# A minibinder on the surface of an immunity protein

The binder covers a patch of strands rich in aliphatic and aromatic side chains, bordered by a stretch of helix and several acidic loops. This surface belongs to an Immunity protein 45 domain-containing protein from Hyphomicrobiales.

The target sequence, possibly one domain of the protein: MVRLTETAAEALWVGDILRLPENYDLGPGSPPVDLIVYEPNDAECGLGLLVISGYKAGLIYALLPLPSLLKGTRALDLGWLKDNWDRWFCYEHGDDMRVIDINETLVFAWDKRTIEGKA

The starting 65-residue minibinder: SRKLSPEEQVAAVLGLIEQFERYRKHHGGRSFRFFFSSGDDDESDEAVLARLRRRVARFEAAALQ

Modelled complex:
């Protein structure tokens, strides 16, 4: 896995993983929280993120909006994700809302499909 | 993690409410509860929305200071 802020990948595809560094409210005891990119089969949405680790595994984290799609694809545009991080990766912590640390968030691209890939 | 200003927190929670309403229309109200696991897993959709709206009201009050 590599840091979201350091990856050369331009997008995450279905089956790729976003690893969140820590979130107490997501279940007992064990960081990290892994989200898998999945296809929700809804023409009004981009891709979804499903929790695959910890106590809340199997729950949907978010259905991302259509602008989250890399143009001409059904892949999650990582540029959009980083630009919109604070809106979509906030959580309740006590009496406040906090943002998950983007600098400690990791990505795993199972399929290396990129716009700049060599043929 | 980063602490948001009160105005940023209002915008973030309003966005969550919008996405929760969209999700429940399409999927019967399950599972956008990932952010709100501090309550019982059986928390109703109405209870989730009420909790989010109370957070908006609280952050709006804080933003006026």

Nothing here has been assayed: the structures and all effects on binding are a model's predictions.

The binder's first helix runs from target Met97 and Cys90 past Trp88 toward Ile60. A long connecting loop lays phenylalanines around target Tyr61, and the second helix offers arginines to target Glu92. Each variant is built from the best design so far and compared with it.

## The acidic edge and the binder's loops

Swapping binder Phe36 to Gly and Arg55 to His leaves the modelled interaction about the same. Phe36, in the connecting loop, only grazes target Glu92, as does glycine. On the second helix, Arg55 forms a salt bridge with target Glu92 and hydrogen bonds to the backbone of target Gly94 and Asp95. Histidine offers just a hydrogen bond to Glu92, which may be enough. Neither swap is kept.

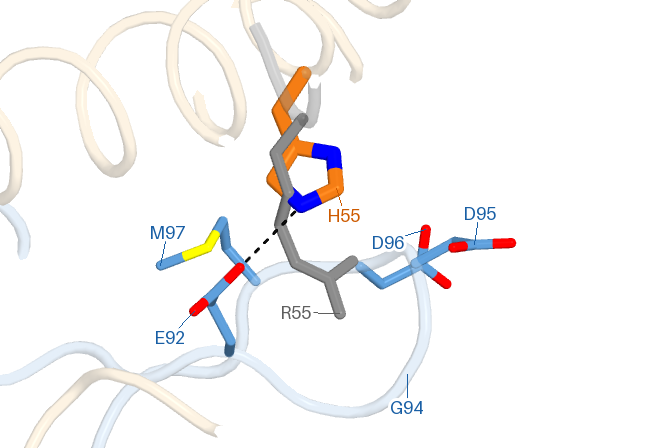
Binder Arg55 to His, with the old side chain gray, the new one orange, and target residues including Glu92, Gly94 and Asp95 blue. Only one of the repeated predictions is pictured each time, with dashes for its possible hydrogen bonds; the discussion ignores those that don't recur across predictions.

Changing Gln9 to Lys, early in the binder's first helix, brings no predicted gain or loss. Glutamine lies against target Met97 and hydrogen bonds to its backbone, whereas lysine pairs with target Asp96. One polar contact seems to substitute for the other.

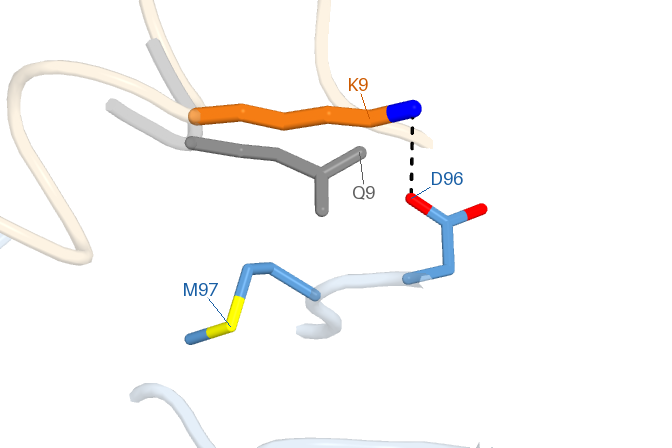
Binder Gln9 to Lys beside target Asp96 and Met97.

Binder Arg55 to Phe is expected to hurt. The model can no longer place the binder reliably, so there are no new contacts to read. A phenyl ring has neither charge nor a hydrogen bond donor, which probably makes it a poor partner for target Glu92 and the nearby backbone.

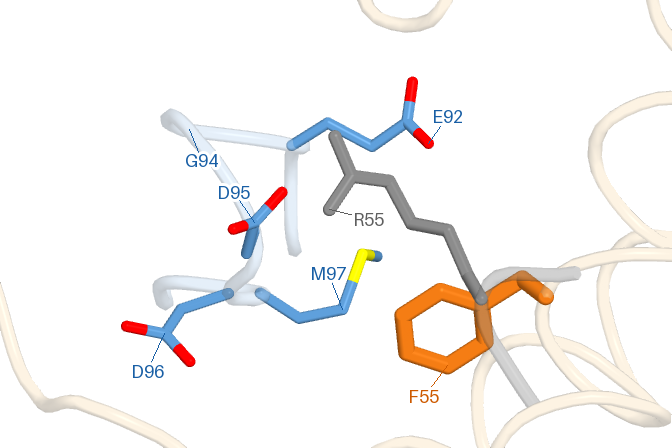
Binder Arg55 to Phe with target Glu92 and Gly94 through Met97.

In the binder's connecting loop, Ser31 to Pro is predicted to be neutral. Serine rests against target Leu59, while proline finds no lasting partner, suggesting that this contact contributes little.

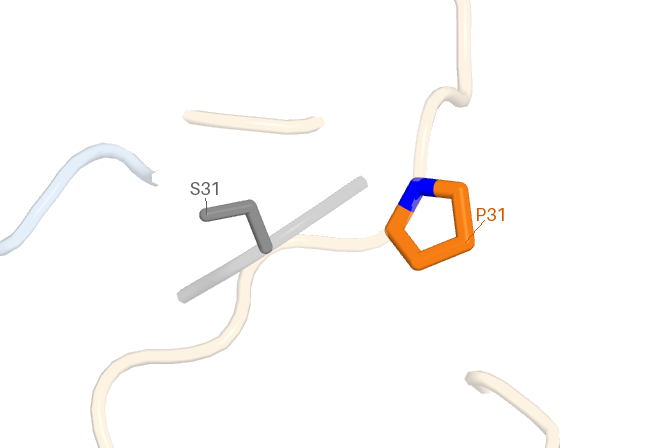
Binder Ser31 to Pro, with the old binder superimposed on the new pose and no target residue near enough to draw.

With binder Arg55 to Lys, the modelled interaction holds steady. Lysine preserves the salt bridge to target Glu92 and the bond to the Asp95 backbone, though not the one to Gly94. Arginine, histidine and lysine can all donate a hydrogen bond to Glu92, a likely reason they fare better than phenylalanine.

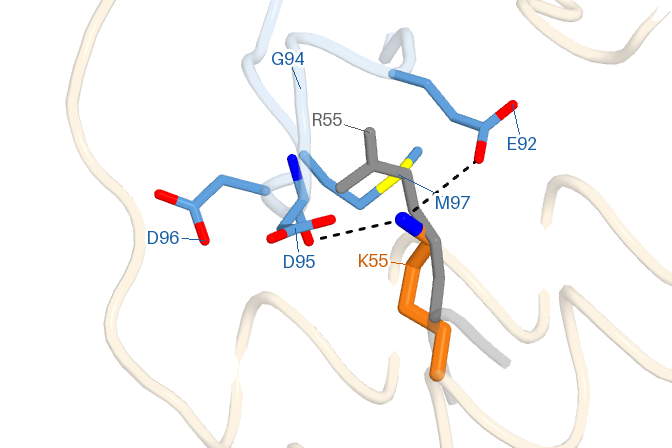
Binder Arg55 to Lys near target Glu92, Gly94 and Asp95.

Pairing binder Leu4 to Asn with Phe35 to Leu gives a predicted loss. Beforehand, Leu4 in the N-terminal tail leans on target Val99, and Phe35 in the connecting loop meets target Tyr61 and Tyr91. Afterward, the binder has no dependable placement. Reduced hydrophobic contact is a plausible cause, but the variant cannot assign it to either swap.

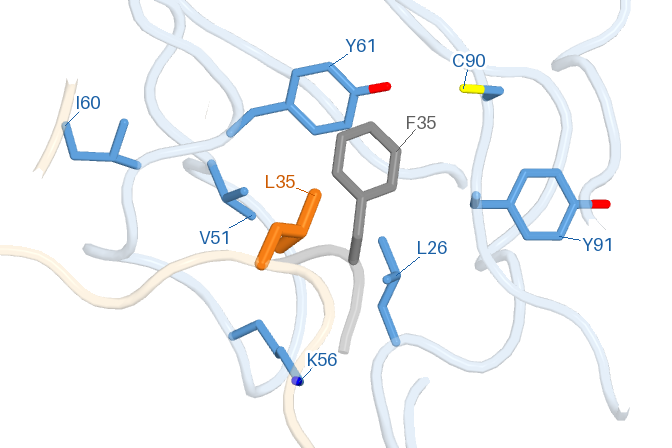
Binder Phe35 to Leu among target residues including Leu26, Tyr61 and Tyr91.

Arg2 to Pro, in the binder's tail, scores level with the starting design. The salt bridge to target Asp86 disappears, and proline makes no stable contact in its place. Ion pairs at flexible chain ends are often worth little, which may be the case here.

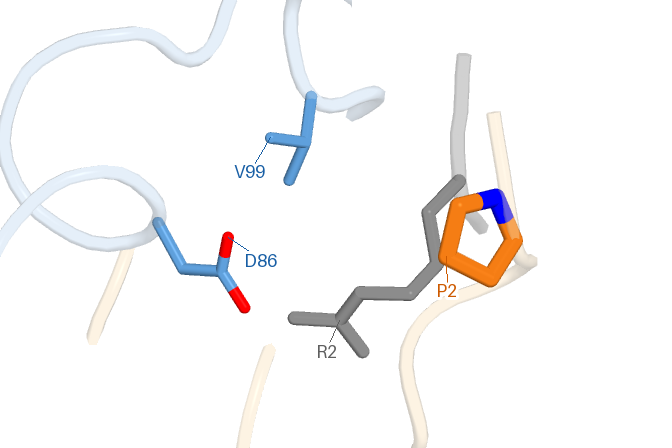
Binder Arg2 to Pro with target Asp86 and Val99.

On the binder's first helix, Ala11 to Leu makes no appreciable difference to predicted binding. Both side chains merely brush target Arg87, so the added hydrophobic bulk apparently finds nowhere to bury itself.

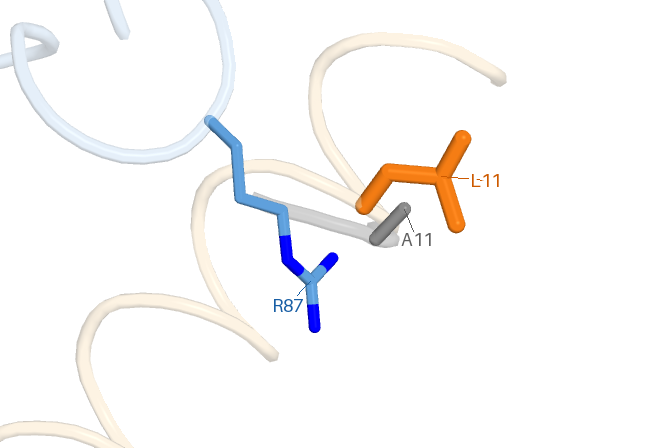
Binder Ala11 to Leu next to target Arg87.

## The connecting loop around target Leu59 and Tyr61

Binder Phe35 to Asn together with Asp41 to Trp leaves predicted binding essentially unchanged. Asparagine stays against target Tyr61 but lets go of Tyr91. Tryptophan replaces a salt bridge to target Lys56 with packing against that lysine and target Tyr55. Elsewhere the binder's tail gains contacts while its Arg22 and His26 lose theirs, so the effects may cancel.

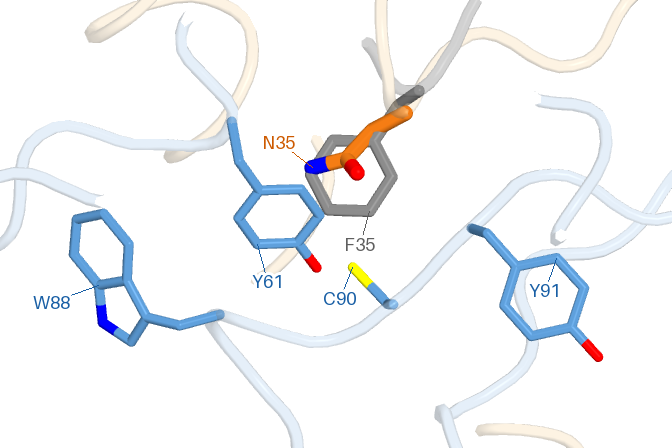
Binder Phe35 to Asn with target Tyr61, Trp88, Cys90 and Tyr91.

The swap of binder Phe34 to Tyr is expected neither to help nor to hurt. Phenylalanine nestles among target Leu26, Val33, Val51 and Tyr61, whereas tyrosine leaves that cluster and only skims target Lys56. Giving up such packing would ordinarily cost something, and the contacts do not explain why it does not.

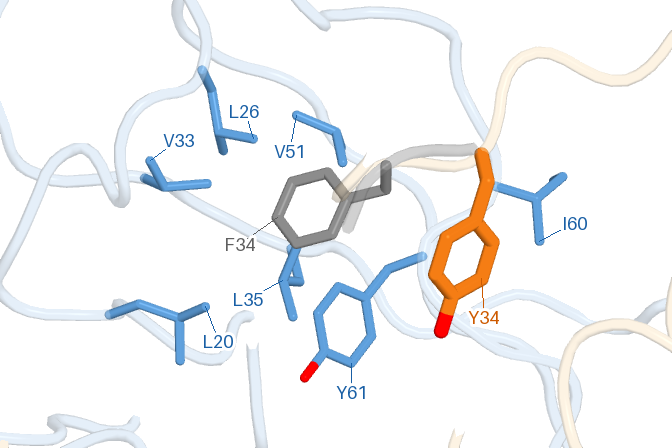
Binder Phe34 to Tyr with target residues including Leu26, Val33, Val51 and Tyr61.

A variant carrying binder Ser31 to Trp scores alongside the starting design. Serine's contact with target Leu59 goes, and the indole hardly reaches target Ile60. As with proline, the position seems to tolerate a very different shape.

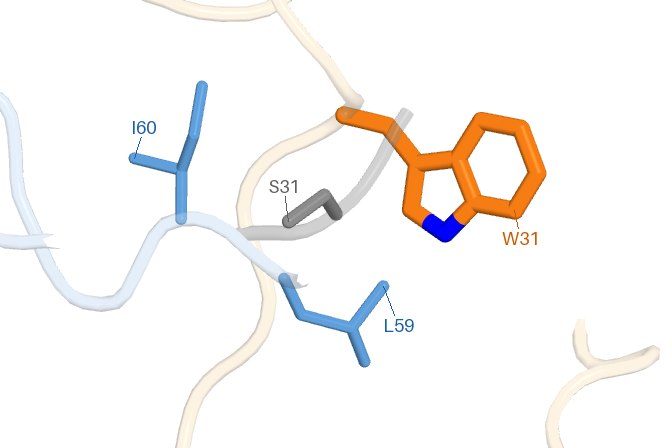
Binder Ser31 to Trp near target Leu59 and Ile60.

Binder Phe35 to Glu has little effect on the modelled interaction. Packing against target Tyr61 and Tyr91 gives way to a glancing contact with Leu59. However, binder Arg33 now meets target Tyr61 and binder Phe36 meets target Leu59, so the loop may compensate by rearranging. This casts suspicion on Leu4 in the earlier double swap, without proving its role. The starting design remains the best design so far.

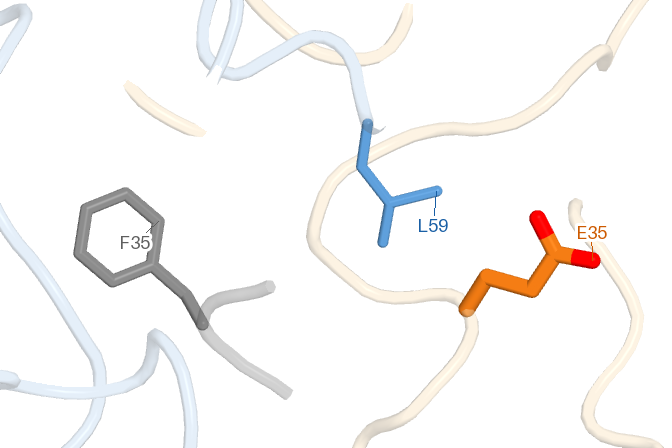
Binder Phe35 to Glu near target Leu59, with the old binder superimposed on the new pose.

## The first helix across the target's strands

With Tyr23 to Ile on the binder's first helix, the modelled interaction gets stronger. Tyrosine contacts target Ile60, while isoleucine engages both Ile60 and Leu63, and binder Gln19 also settles against that leucine. A compact, branched hydrocarbon probably fits this aliphatic patch better than a long ring with a polar tip. Ile23 is carried forward.

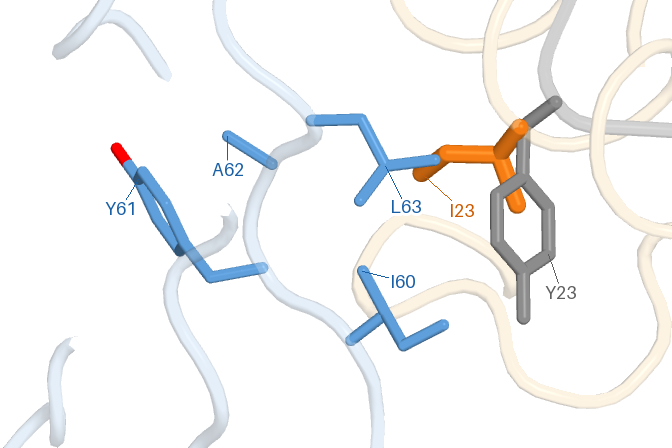
Binder Tyr23 to Ile against target Ile60, Tyr61, Ala62 and Leu63.

Combining binder Leu14 to Tyr with Ile23 to Val scores below the best design so far. Position 14 loses its marginal contact with target Arg87, while valine still reaches target Ile60 and Leu63. The shorter side chain may fill that patch less well, or the tyrosine may disturb the binder itself. The effects cannot be separated, and both swaps are dropped.

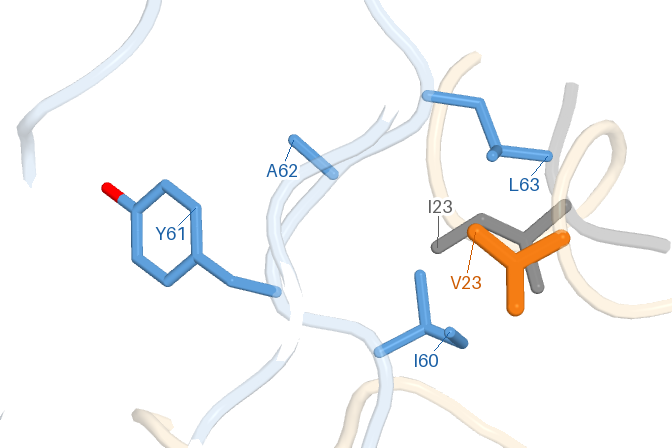
Binder Ile23 to Val with target Ile60 through Leu63.

Binder Val13 to Leu is a predicted loss. Either side chain touches target Met97, but with leucine, binder Arg55 loses its bond to the target Gly94 backbone and the connecting loop's contacts shift. A longer side chain may crowd this spot and alter how the binder sits. Valine stays.

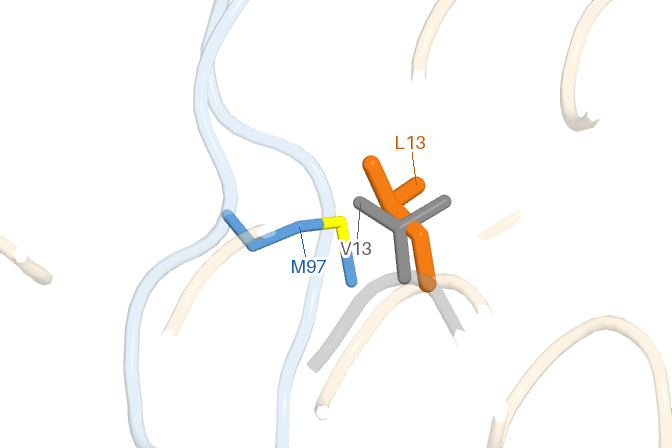
Binder Val13 to Leu beside target Met97.

On swapping binder Arg22 to Ile, the modelled interaction gets weaker. In the best design so far, arginine stretches along target Cys45, Leu63 and Pro65 and hydrogen bonds to the Leu63 backbone. Isoleucine retains only the packing against Leu63. Reach and a polar tip both appear useful here, and arginine is retained.

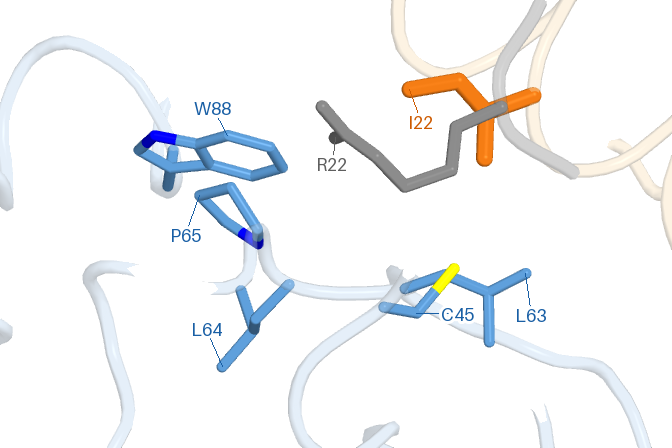
Binder Arg22 to Ile with target Cys45, Leu63, Leu64, Pro65 and Trp88.

Binder Gln19 to Lys is expected to help. Glutamine lies against target Ala62, Leu63 and Trp88 without hydrogen bonding to them. Lysine runs alongside target Tyr61 and Trp88 and donates hydrogen bonds to Tyr61 and the Trp88 backbone. Binder Arg22 also shifts, trading its packing against target Cys45 and Leu63 for Trp88 and a bond to the Leu64 backbone. The benefit plausibly comes from lysine's methylenes suiting the aromatic rings while its amine finds acceptors. Lys19 joins Ile23.

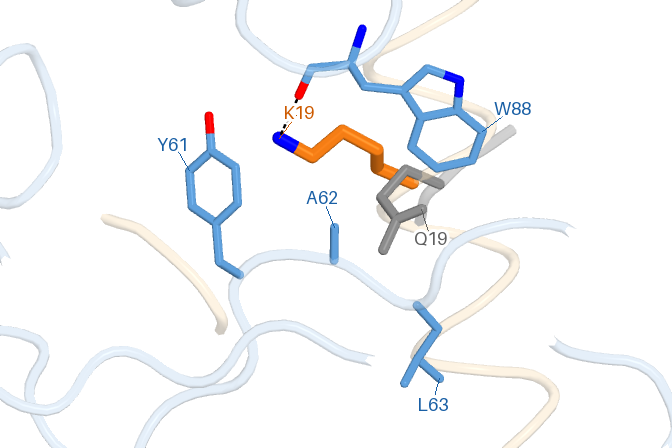
Binder Gln19 to Lys among target Tyr61, Ala62, Leu63 and Trp88.

## Around target Glu92 and Met97

Binder Arg55 to His, this time alone, scores about even with the best design so far. Arginine's salt bridge to target Glu92 and bonds to the Gly94 and Asp95 backbone again reduce to a hydrogen bond with Glu92. That supports the inference that a polar link to the glutamate matters more than the wider network. Arginine stays.

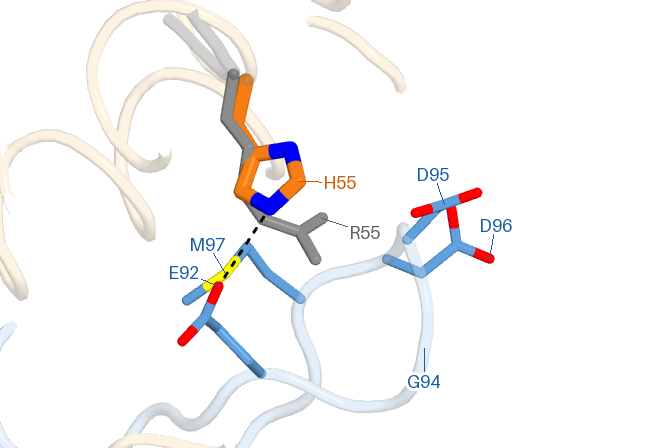
Binder Arg55 to His beside target Glu92 and Gly94 through Met97.

Binder Val13 to Ala together with Phe36 to Gln gives a large predicted gain. Alanine still touches target Met97 despite its smaller size. Phe36 has only fleeting contact with target Asp25 and Lys56, whereas glutamine lies against target Glu92. Binder Ser37 gains a hydrogen bond to target Lys56, binder Arg55 gains one to the target Asp96 backbone, and binder Lys19 reaches target Ala62, although binder Phe35 and Arg55 shed some packing.

Alanine may let the helix seat more closely, consistent with leucine's predicted loss, or glutamine may reposition the loop. Neither is tested alone, so the credit belongs to the pair, and both are kept.

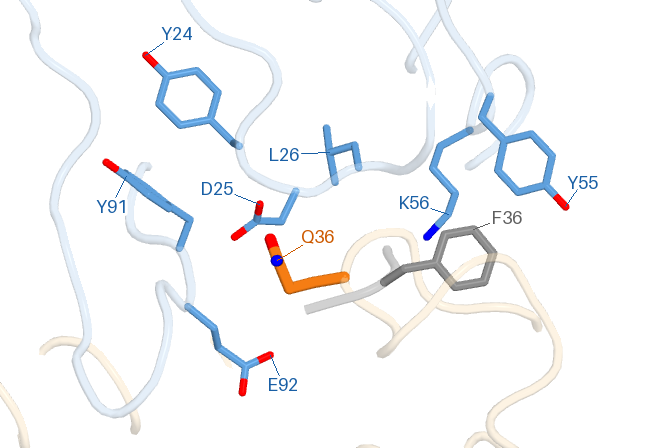
Binder Phe36 to Gln with target residues including Asp25, Lys56, Tyr91 and Glu92.

## The whole interface

The best design overall carries Val13 to Ala, Gln19 to Lys, Tyr23 to Ile and Phe36 to Gln. It scores far above the start, and its interface is predicted with confidence.

Its sequence: SRKLSPEEQVAAALGLIEKFERIRKHHGGRSFRFFQSSGDDDESDEAVLARLRRRVARFEAAALQ

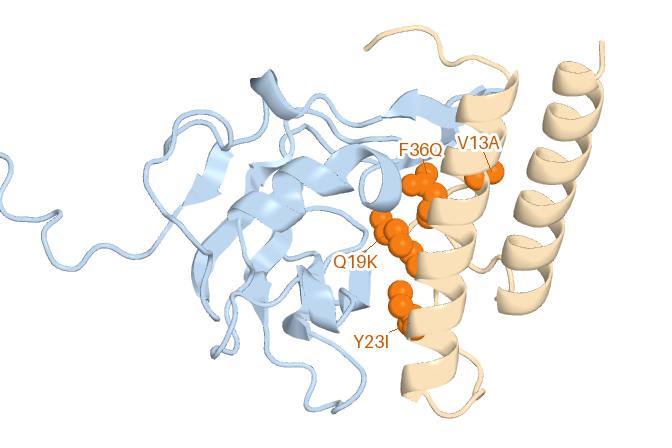
The final complex, with the target pale blue, the binder pale orange, and side chains that differ from the start as orange spheres.

The predictions favor a binder anchored by its first helix. They prefer isoleucine at position 23 against target Ile60 and Leu63, lysine at 19 to pack and hydrogen bond with target Tyr61 and Trp88, and a long donor such as arginine at 22 to reach the target backbone at Leu63 and Leu64. Facing target Met97, a small alanine at 13 is favored, at least in combination with glutamine at 36.

At the acidic edge, binder position 55 does best with a side chain that can bond to target Glu92, whether arginine, lysine or histidine. Keeping binder Leu4 against target Val99 is prudent, though its contribution is not isolated. Binder positions 2, 9, 11, 31 and 34 tolerate the swaps tried without predicted benefit, as does 35 with glutamate.

The predictions argue against phenylalanine at binder position 55, leucine at 13 and isoleucine at 22, as well as the pairings of Asn4 with Leu35 and Tyr14 with Val23. They favor hydrophobic side chains sized to the surface beneath them, and hydrogen bond donors where the helices meet the target's glutamate and exposed backbone.